User: Which surface of the target does this antibody Fv cover? The target is small ribosomal subunit protein bS20 from Cytomitobacter.

Target sequence: MANHTATKKRIRRDLKVRKSNKHDMSKLRTVVKSLKKSIENKENNADLFRKTQAYISKCGQKRIIHPANADRKISKLSKMFHSTV

Starting Fv: VH: EVQLQESGPSLVKPSQTLSLTCSVTGDPKKNRWRSWIRKFPGNKLEYMGYITNNGTPYYHPSLKSRISITRDTSKNQHYLQLSSVTTEDTATYYCANYTGDYWGEGTLVTVSA VL: DIVLTQSPATLSVTPGDSVSLSCRASQSVYSLLHWYQQKSHESPRLLIKYASTLESGIPSRFSGSGSGTDFTLSINSVETEDFGMYFCQQIFGSPWTFGGGTKLEIK

This is the structural model for those sequences.
Amino acid sequence: MANHTATKKRIRRDLKVRKSNKHDMSKLRTVVKSLKKSIENKENNADLFRKTQAYISKCGQKRIIHPANADRKISKLSKMFHSTV
Amino acid sequence: EVQLQESGPSLVKPSQTLSLTCSVTGDPKKNRWRSWIRKFPGNKLEYMGYITNNGTPYYHPSLKSRISITRDTSKNQHYLQLSSVTTEDTATYYCANYTGDYWGEGTLVTVSA
Amino acid sequence: DIVLTQSPATLSVTPGDSVSLSCRASQSVYSLLHWYQQKSHESPRLLIKYASTLESGIPSRFSGSGSGTDFTLSINSVETEDFGMYFCQQIFGSPWTFGGGTKLEIK
Repeated sequence: MANHTATKKRIRRDLKVRKSNKHDMSKLRTVVKSLKKSIENKENNADLFRKTQAYISKCGQKRIIHPANADRKISKLSKMFHSTV
Repeated sequence: EVQLQESGPSLVKPSQTLSLTCSVTGDPKKNRWRSWIRKFPGNKLEYMGYITNNGTPYYHPSLKSRISITRDTSKNQHYLQLSSVTTEDTATYYCANYTGDYWGEGTLVTVSA
Repeated sequence: DIVLTQSPATLSVTPGDSVSLSCRASQSVYSLLHWYQQKSHESPRLLIKYASTLESGIPSRFSGSGSGTDFTLSINSVETEDFGMYFCQQIFGSPWTFGGGTKLEIK
């Protein structure tokens, strides 16, 4: 009975973590897409750039994406952004 | 071919406002993102802030209450104003492109009574 | 603020030596780190951008490596014009910050 209760608690936690990760991945795609459009339009949006970098970093730390993928995204977007300013 | 040059007074009294001008030659892009950086005695560099192509400034949080960065795109100039200075603001002040590829030669500003 | 710690503070070498300068960040800055050289009475000069990309016009004896928190600037066969100060700068977290510098001096 104690092992069954602990197993149920672990299952509920795993489902909560999976839902949170899916939300974070969806938000990541949205903010990256918005930043890419802003850069393509040559818009001045330093706040969006900084928020997007911070969010990509957060996603790498939480393993929403592999840390190496976070590094590549941050570097690529920074190079892209700085080429327009 | 791009050149940046700082100008302004080299001596400022405490409590006054430090005002500097950065003049840019050789850059046809008049709305490039520009910045101010200072180097304290002892080789400590501080990124003070920058101004974007649409004139929006962004500041180091510790300076936010007393710094102003502005520009005049028709002259390809940008400006630093730092109010209420103390001797701790004594530094060499540089203007630069936001990207760090071009810097002015720097100007020493001493804050002394 | 993200603190960048450079070591050693001073490095004494003979021209022709190969050297490595360290920059360590208090948290990950990914690959968003630049290296500058500053000689006496000169403004900083950008050497390496994004941890490893050599800036146009910089001699190929300079190279950069690292990501995350640990970064290295390497100079293969130091030349007499290379003596001076070297600074790292992170461009990930606000505010952008610089390291305290490494002085490269003749032995």

Expert: It covers a mostly helical surface in the C-terminal half of bS20. Nothing here is measured in a lab: both structures and outcomes come from a predictive model.

Binder residues carry H: or L: for the heavy or light chain, target residues have no prefix, and numbering runs sequentially along each chain. The heavy chain lies over Asn44, Ala46, Asp47, Phe81, His82 and the terminal Val85. The light chain covers Gln53, Ser57 and a helical stretch from Ala70 to His82.

User: What does the first step, H:p.Tyr50Val, do?

Expert: It is a predicted loss, so the starting design remains the incumbent, the best so far. H:Tyr50, in CDR-H2, only grazes Ala46 and Arg50, yet with valine the Fv cannot be placed reliably. The ring may support the shape of the binding site.

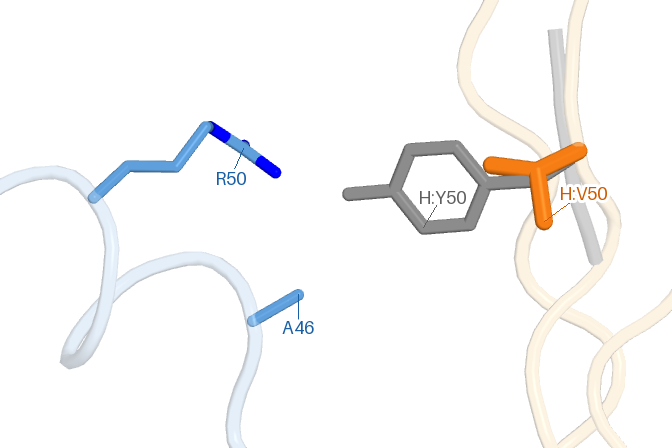
H:p.Tyr50Val near Ala46 and Arg50, with the old side chain gray, the new one orange and target residues blue. Each close-up shows one of several predicted models, with close polar atoms joined by dashes; only those that persist from model to model count as bonds in the text.

User: What about a longer side chain there, H:p.Tyr50Leu?

Expert: The calculation strongly disfavors it. Again no dependable binding arrangement emerges. Leucine and valine are both hydrophobic, so the spot beside Ala46 and Arg50 seems to need something more, perhaps a flat aromatic ring.

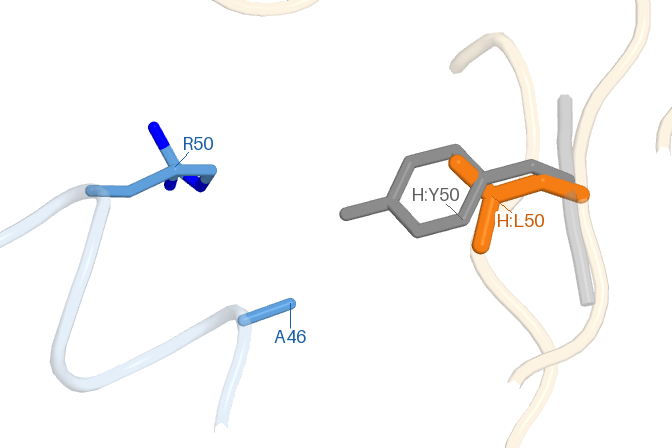
H:p.Tyr50Leu beside target Ala46 and Arg50.

User: And H:p.Tyr50Leu together with L:p.Gly93Ala?

Expert: The pair is predicted to be harmful, though less so than leucine alone. L:Gly93, in CDR-L3, has no consistent target contact, and the variant's placement is uncertain, so contacts cannot explain the milder loss. The incumbent stays.

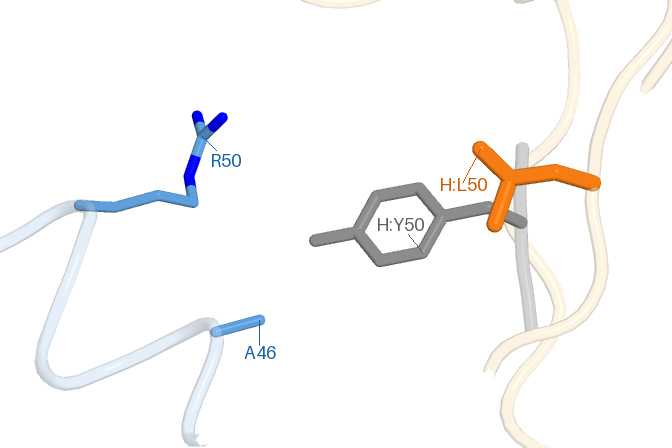
The H:p.Tyr50Leu swap of this pair, with target Ala46 and Arg50.

User: The light chain has its own Tyr50. How does L:p.Tyr50Ser fare?

Expert: It is predicted to be harmless but brings no gain, and is not kept. This CDR-L2 tyrosine rests against Lys79 and His82 and hydrogen-bonds to His82, whereas serine makes no lasting contact. Two CDR-L1 hydrogen bonds, to Ser57 and Asp71, also disappear. Why these losses cost so little is unclear.

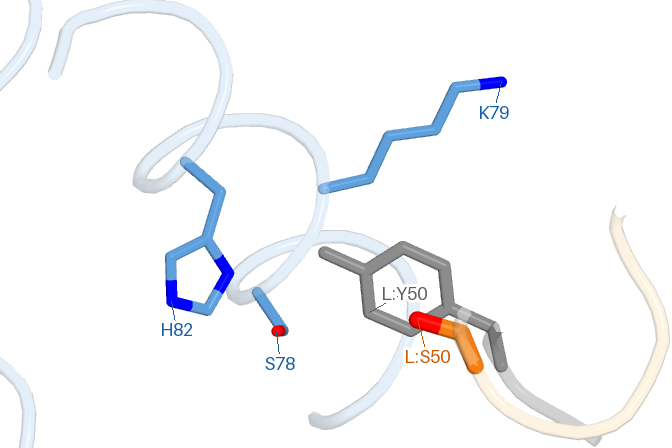
L:p.Tyr50Ser with target Ser78, Lys79 and His82.

User: What happens with H:p.Asn53Arg?

Expert: This swap is predicted to boost binding and becomes the incumbent. In CDR-H2, asparagine simply leans on Asn44. Arginine hydrogen-bonds to Asn44 and to the backbones of Lys42 and Thr84. Its length and multiple donors plausibly let it bridge the target's loop and last helix. The gain comes despite lost hydrogen bonds from L:Tyr30 to the Ser57 backbone and from L:Ser31 to Asp71.

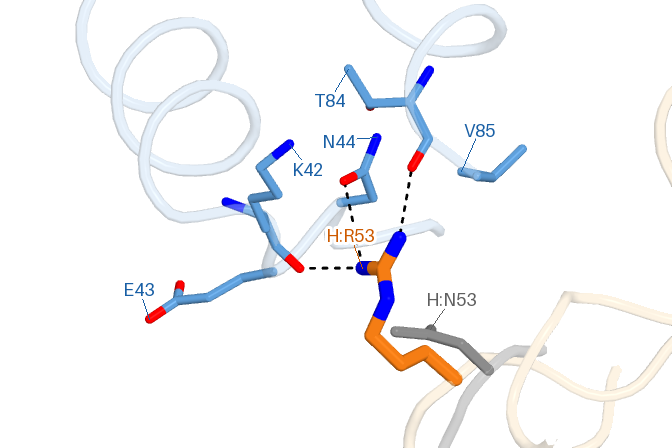
H:p.Asn53Arg among target Lys42, Asn44 and Thr84.

User: Building on that, what does H:p.Trp33Tyr do?

Expert: It is predicted to diminish binding, so tryptophan stays. H:Trp33, in CDR-H1, nestles against Asn44, Ala46, Phe81 and Val85. Tyrosine adds a hydrogen bond to the Asn44 backbone but no longer reaches Ala46. The broader indole probably covers this largely nonpolar patch better.

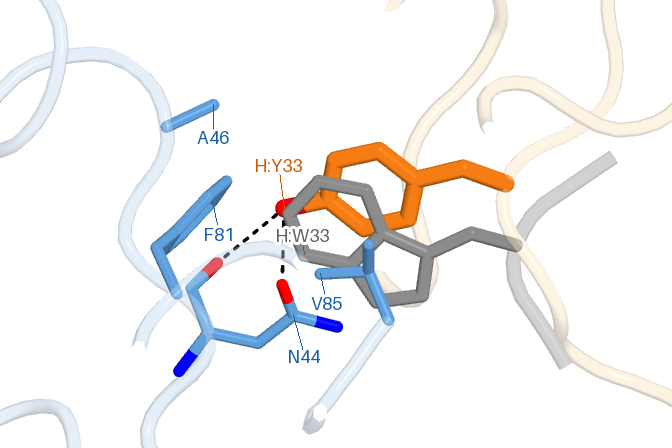
H:p.Trp33Tyr against target Asn44, Ala46, Phe81 and Val85.

User: How about H:p.Arg53Tyr?

Expert: That is disfavored by the calculation, and arginine remains. Tyrosine lies against Glu43 and forms none of arginine's hydrogen bonds to Lys42, Asn44 and Thr84. Elsewhere, L:Phe92 loses touch with Ile74. A rigid ring seems a poor fit among these polar groups.

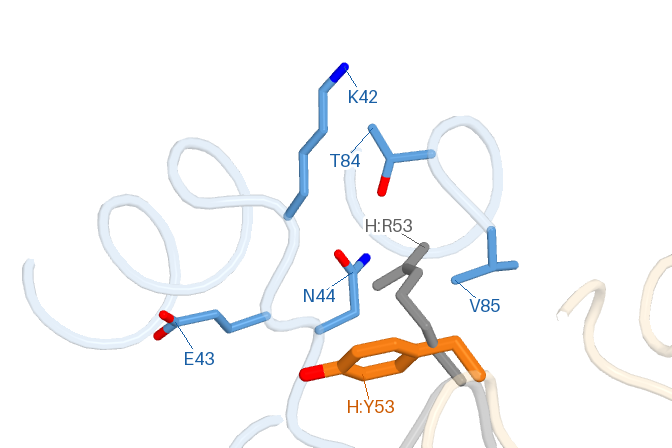
H:p.Arg53Tyr with target Lys42, Glu43, Asn44 and Thr84.

User: What does an acidic side chain do in L:p.Tyr50Asp?

Expert: It gives a predicted loss and is dropped. Aspartate trades tyrosine's contact with Lys79 for a hydrogen bond to Ser78. New contacts form elsewhere at Arg50, Ala54 and His82, but H:Tyr58 lets go of Asp47, and L:Tyr30 of Asp71. Since serine is tolerated here in the starting design, the charge or the rearrangement may matter more than the missing ring.

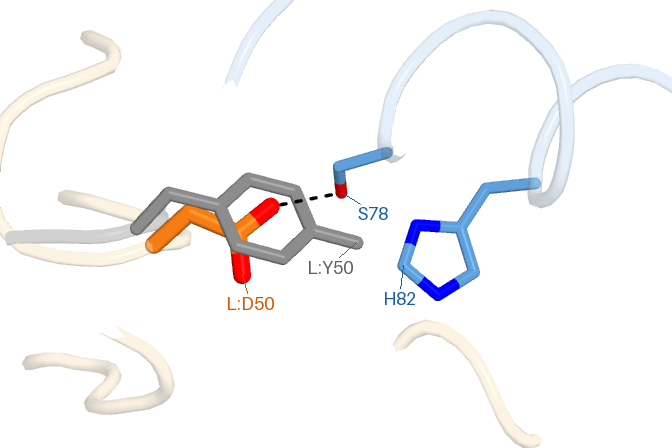
L:p.Tyr50Asp near target Ser78 and His82, with the old binder overlaid on the new pose.

User: The next step combines H:p.Arg32Lys, H:p.Asn54Ser and L:p.Tyr30His. What results?

Expert: A predicted gain, and all three enter the incumbent. In CDR-L1, L:His30 keeps tyrosine's contacts with Ser57, Asp71 and Ile74 and adds a hydrogen bond to Asp71, a natural partner for an imidazole NH. H:Lys32 skims Val85 as arginine does, and H:Ser54, like asparagine, has no regular target partner. The H:Trp33 backbone also gains a hydrogen bond to that of Val85. Histidine is a tempting explanation, but no swap is tested alone.

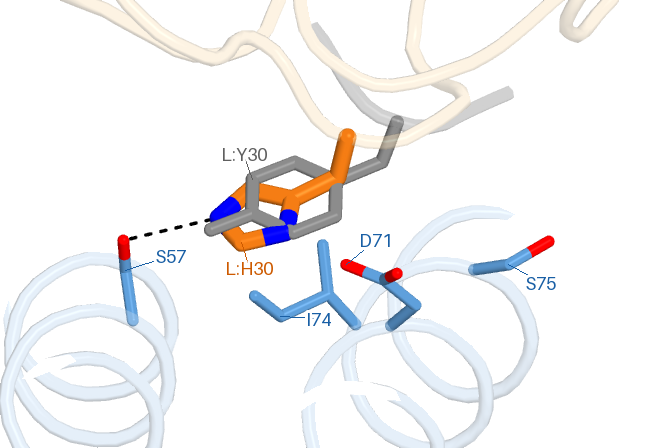
L:p.Tyr30His with target Ser57, Asp71 and Ile74.

User: What about H:p.Tyr50Phe with L:p.Leu32Gln?

Expert: Together they are favored by the calculation, and both carry forward. H:Phe50 settles against Ala46 and Arg50, where tyrosine only brushes Ala46. In CDR-L1, L:Gln32 keeps leucine's contact with Ile74 and turns simple packing against Ser78 into a hydrogen bond. L:Ser94 also comes to rest on Arg50. The closer ring, the amide paired with a hydroxyl, or both could be responsible.

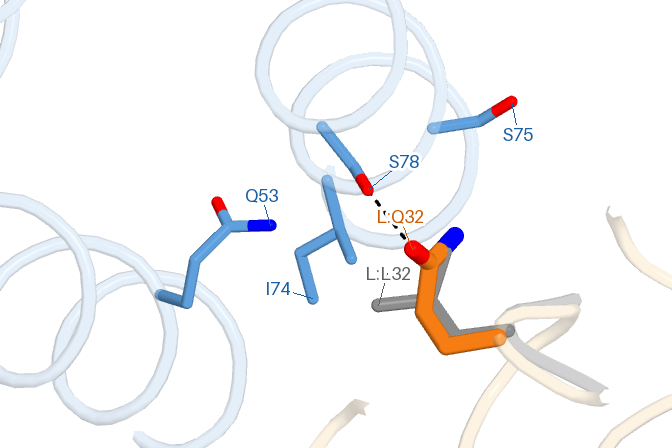
L:p.Leu32Gln near target Gln53, Ile74, Ser75 and Ser78.

User: What does extra bulk do in L:p.Ser94Trp?

Expert: The prediction is essentially unchanged, so serine stays. Either residue at this CDR-L3 position lies against Arg50, and the much larger indole finds no additional partner.

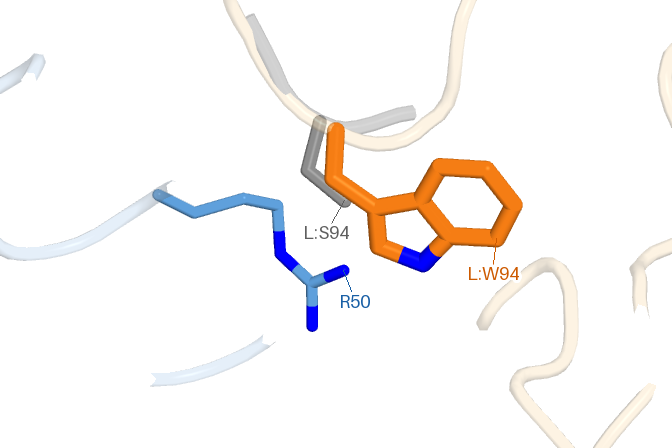
L:p.Ser94Trp beside target Arg50.

User: And restoring two starting residues, with H:p.Lys32Arg and H:p.Arg53Asn?

Expert: That is predicted to be about neutral, and the incumbent stands. H:Arg32 just grazes Val85, as lysine does. H:Asn53 gives up arginine's hydrogen bonds and scarcely reaches Asn44, while L:Ser94 leaves Arg50. The contacts do not explain this tolerance, which suggests that H:Arg53 matters less in this background than in the starting design.

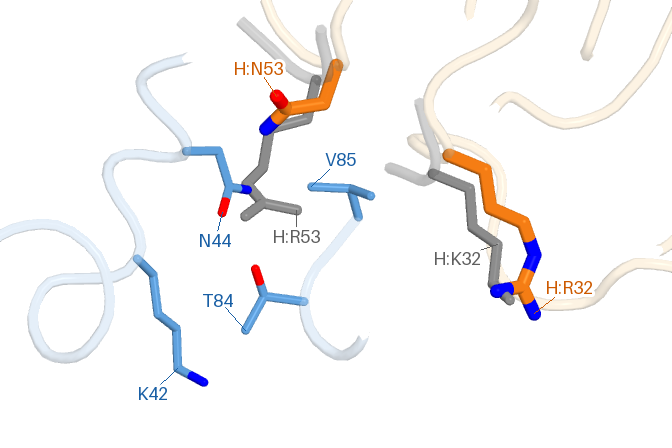
H:p.Arg53Asn and H:p.Lys32Arg with target Lys42, Asn44, Thr84 and Val85.

User: How do H:p.Trp33Tyr, L:p.His30Phe and L:p.Gln32Asn fare together?

Expert: They produce a large predicted loss and are discarded. No trustworthy complex emerges, so only the old contacts offer clues. Phenylalanine cannot make histidine's hydrogen bonds to Ser57 and Asp71, and asparagine may fall short of Ser78. H:p.Trp33Tyr is already disfavored alone, but each swap's share here is unknown.

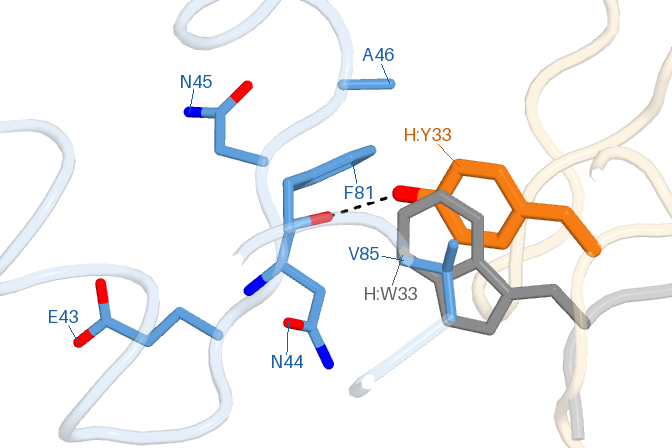
H:p.Trp33Tyr amid target Asn44, Ala46, Phe81 and Val85.

User: What does H:p.Tyr98Ser do in CDR-H3?

Expert: It is predicted to diminish binding sharply, so tyrosine is retained. H:Tyr98 hydrogen-bonds to His82 and presses against both His82 and Val85, while serine holds neither. H:Trp33 and L:Trp96 pick up contact with His82, but H:Trp33 loses Asn44, and H:Arg53 loses its bonds to Lys42 and Asn44. The tyrosine apparently helps seat the heavy chain on the target's C-terminal end.

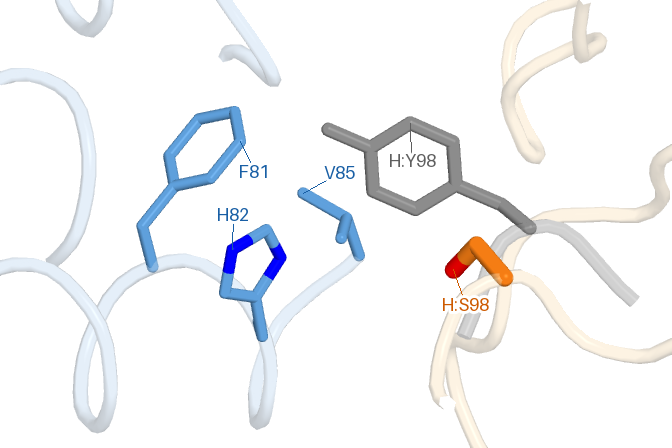
H:p.Tyr98Ser with target Phe81, His82 and Val85.

User: What about H:p.Arg53Glu, L:p.His30Asp and L:p.Phe92Tyr in one step?

Expert: The set is strongly disfavored by the calculation and is not adopted. The variant has no reliable placement. Glutamate cannot donate arginine's hydrogen bonds, aspartate might repel Asp71, and tyrosine adds a hydroxyl where L:Phe92 fits against Gln53, Ser57 and Ile74. Any of these could contribute.

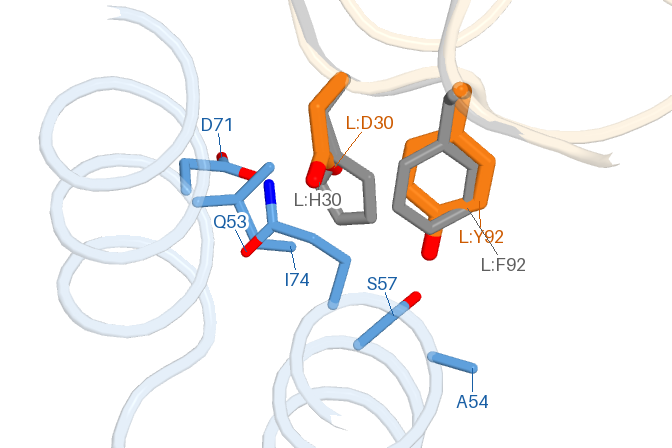
L:p.Phe92Tyr and L:p.His30Asp near target Gln53, Ser57, Asp71 and Ile74, with the variant overlaid on the earlier design's pose.

User: And H:p.Lys32Thr, H:p.Arg53Ser and L:p.Tyr50His?

Expert: This combination is predicted to be harmful, leaving the incumbent in place. H:Thr32 sits more snugly on Val85 than lysine, but H:Ser53 lacks arginine's hydrogen bonds and hardly meets Asn44. L:His50 keeps the Lys79 contact without tyrosine's bond to His82. H:Tyr98 also loses its His82 bond, and L:Ser94 its Arg50 contact. The thinner polar network may account for the loss.

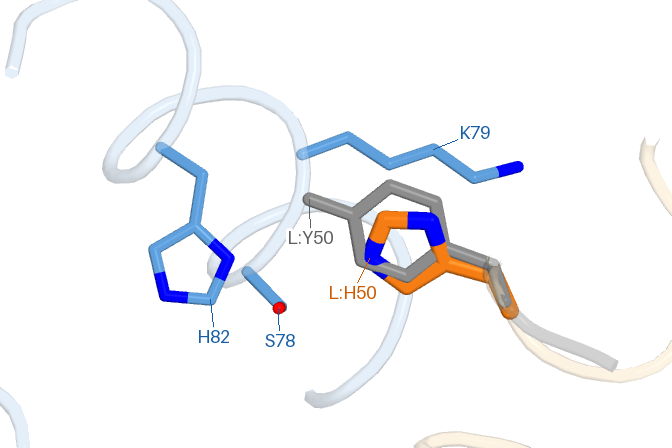
L:p.Tyr50His beside target Ser78, Lys79 and His82.

User: What comes of H:p.Tyr58Leu with L:p.Tyr50Gly?

Expert: A predicted loss, so neither is kept. H:Tyr58, in CDR-H2, covers Ala46 and Asp47 and hydrogen-bonds to Asp47. Leucine has no hydroxyl and only skims that patch. L:Gly50 gives up Lys79 and His82, and again the H:Tyr98 bond to His82 and the L:Ser94 contact with Arg50 vanish. The effects of removing the two rings cannot be separated.

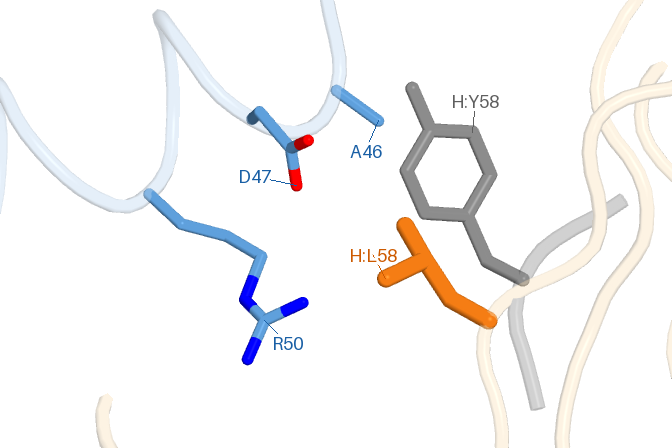
H:p.Tyr58Leu with target Ala46, Asp47 and Arg50.

User: Which design comes out best overall?

Expert: The incumbent carrying H:p.Arg32Lys, H:p.Tyr50Phe, H:p.Asn53Arg, H:p.Asn54Ser, L:p.Tyr30His and L:p.Leu32Gln. It is a large predicted gain over the start, and its interface is modelled with confidence.

Final Fv: VH: EVQLQESGPSLVKPSQTLSLTCSVTGDPKKNKWRSWIRKFPGNKLEYMGFITRSGTPYYHPSLKSRISITRDTSKNQHYLQLSSVTTEDTATYYCANYTGDYWGEGTLVTVSA VL: DIVLTQSPATLSVTPGDSVSLSCRASQSVHSQLHWYQQKSHESPRLLIKYASTLESGIPSRFSGSGSGTDFTLSINSVETEDFGMYFCQQIFGSPWTFGGGTKLEIK

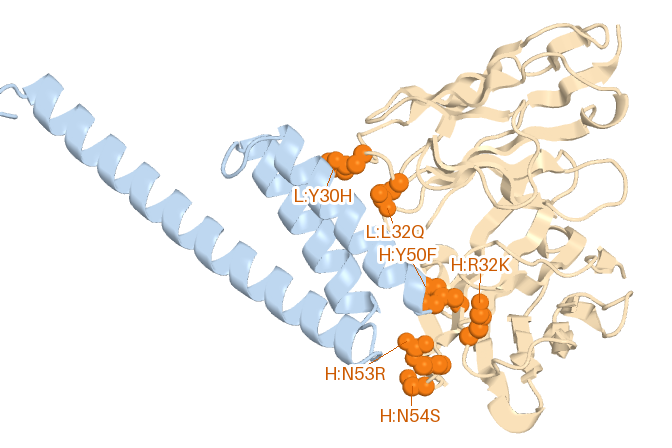
The whole final complex, with the target pale blue, the binder pale orange and side chains that differ from the start as orange spheres.

User: So what does this target want from a binder?

Expert: The predictions favor large aromatics on the heavy chain: H:Tyr98 against His82 and Val85, H:Trp33 across Asn44, Ala46, Phe81 and Val85, and a ring such as H:Phe50 by Ala46 and Arg50. H:Tyr58 at Asp47 and L:Phe92 at Ile74 extend the packing, though neither is tested alone.

Around these, the favored designs offer hydrogen bond donors. H:Arg53 reaches Lys42, Asn44 and Thr84, although asparagine can serve in a later background. L:His30 meets Ser57 and Asp71, and L:Gln32 meets Ser78, each supported only as part of a combined step.

The predictions argue against valine or leucine in place of H:Phe50, shrinking H:Trp33 or H:Tyr98, tyrosine in place of H:Arg53, and aspartate in place of L:Tyr50. Acidic replacements for H:Arg53 and L:His30 are also suspect. A new hydrogen bond does not ensure a predicted gain, so weigh it against the packing it displaces.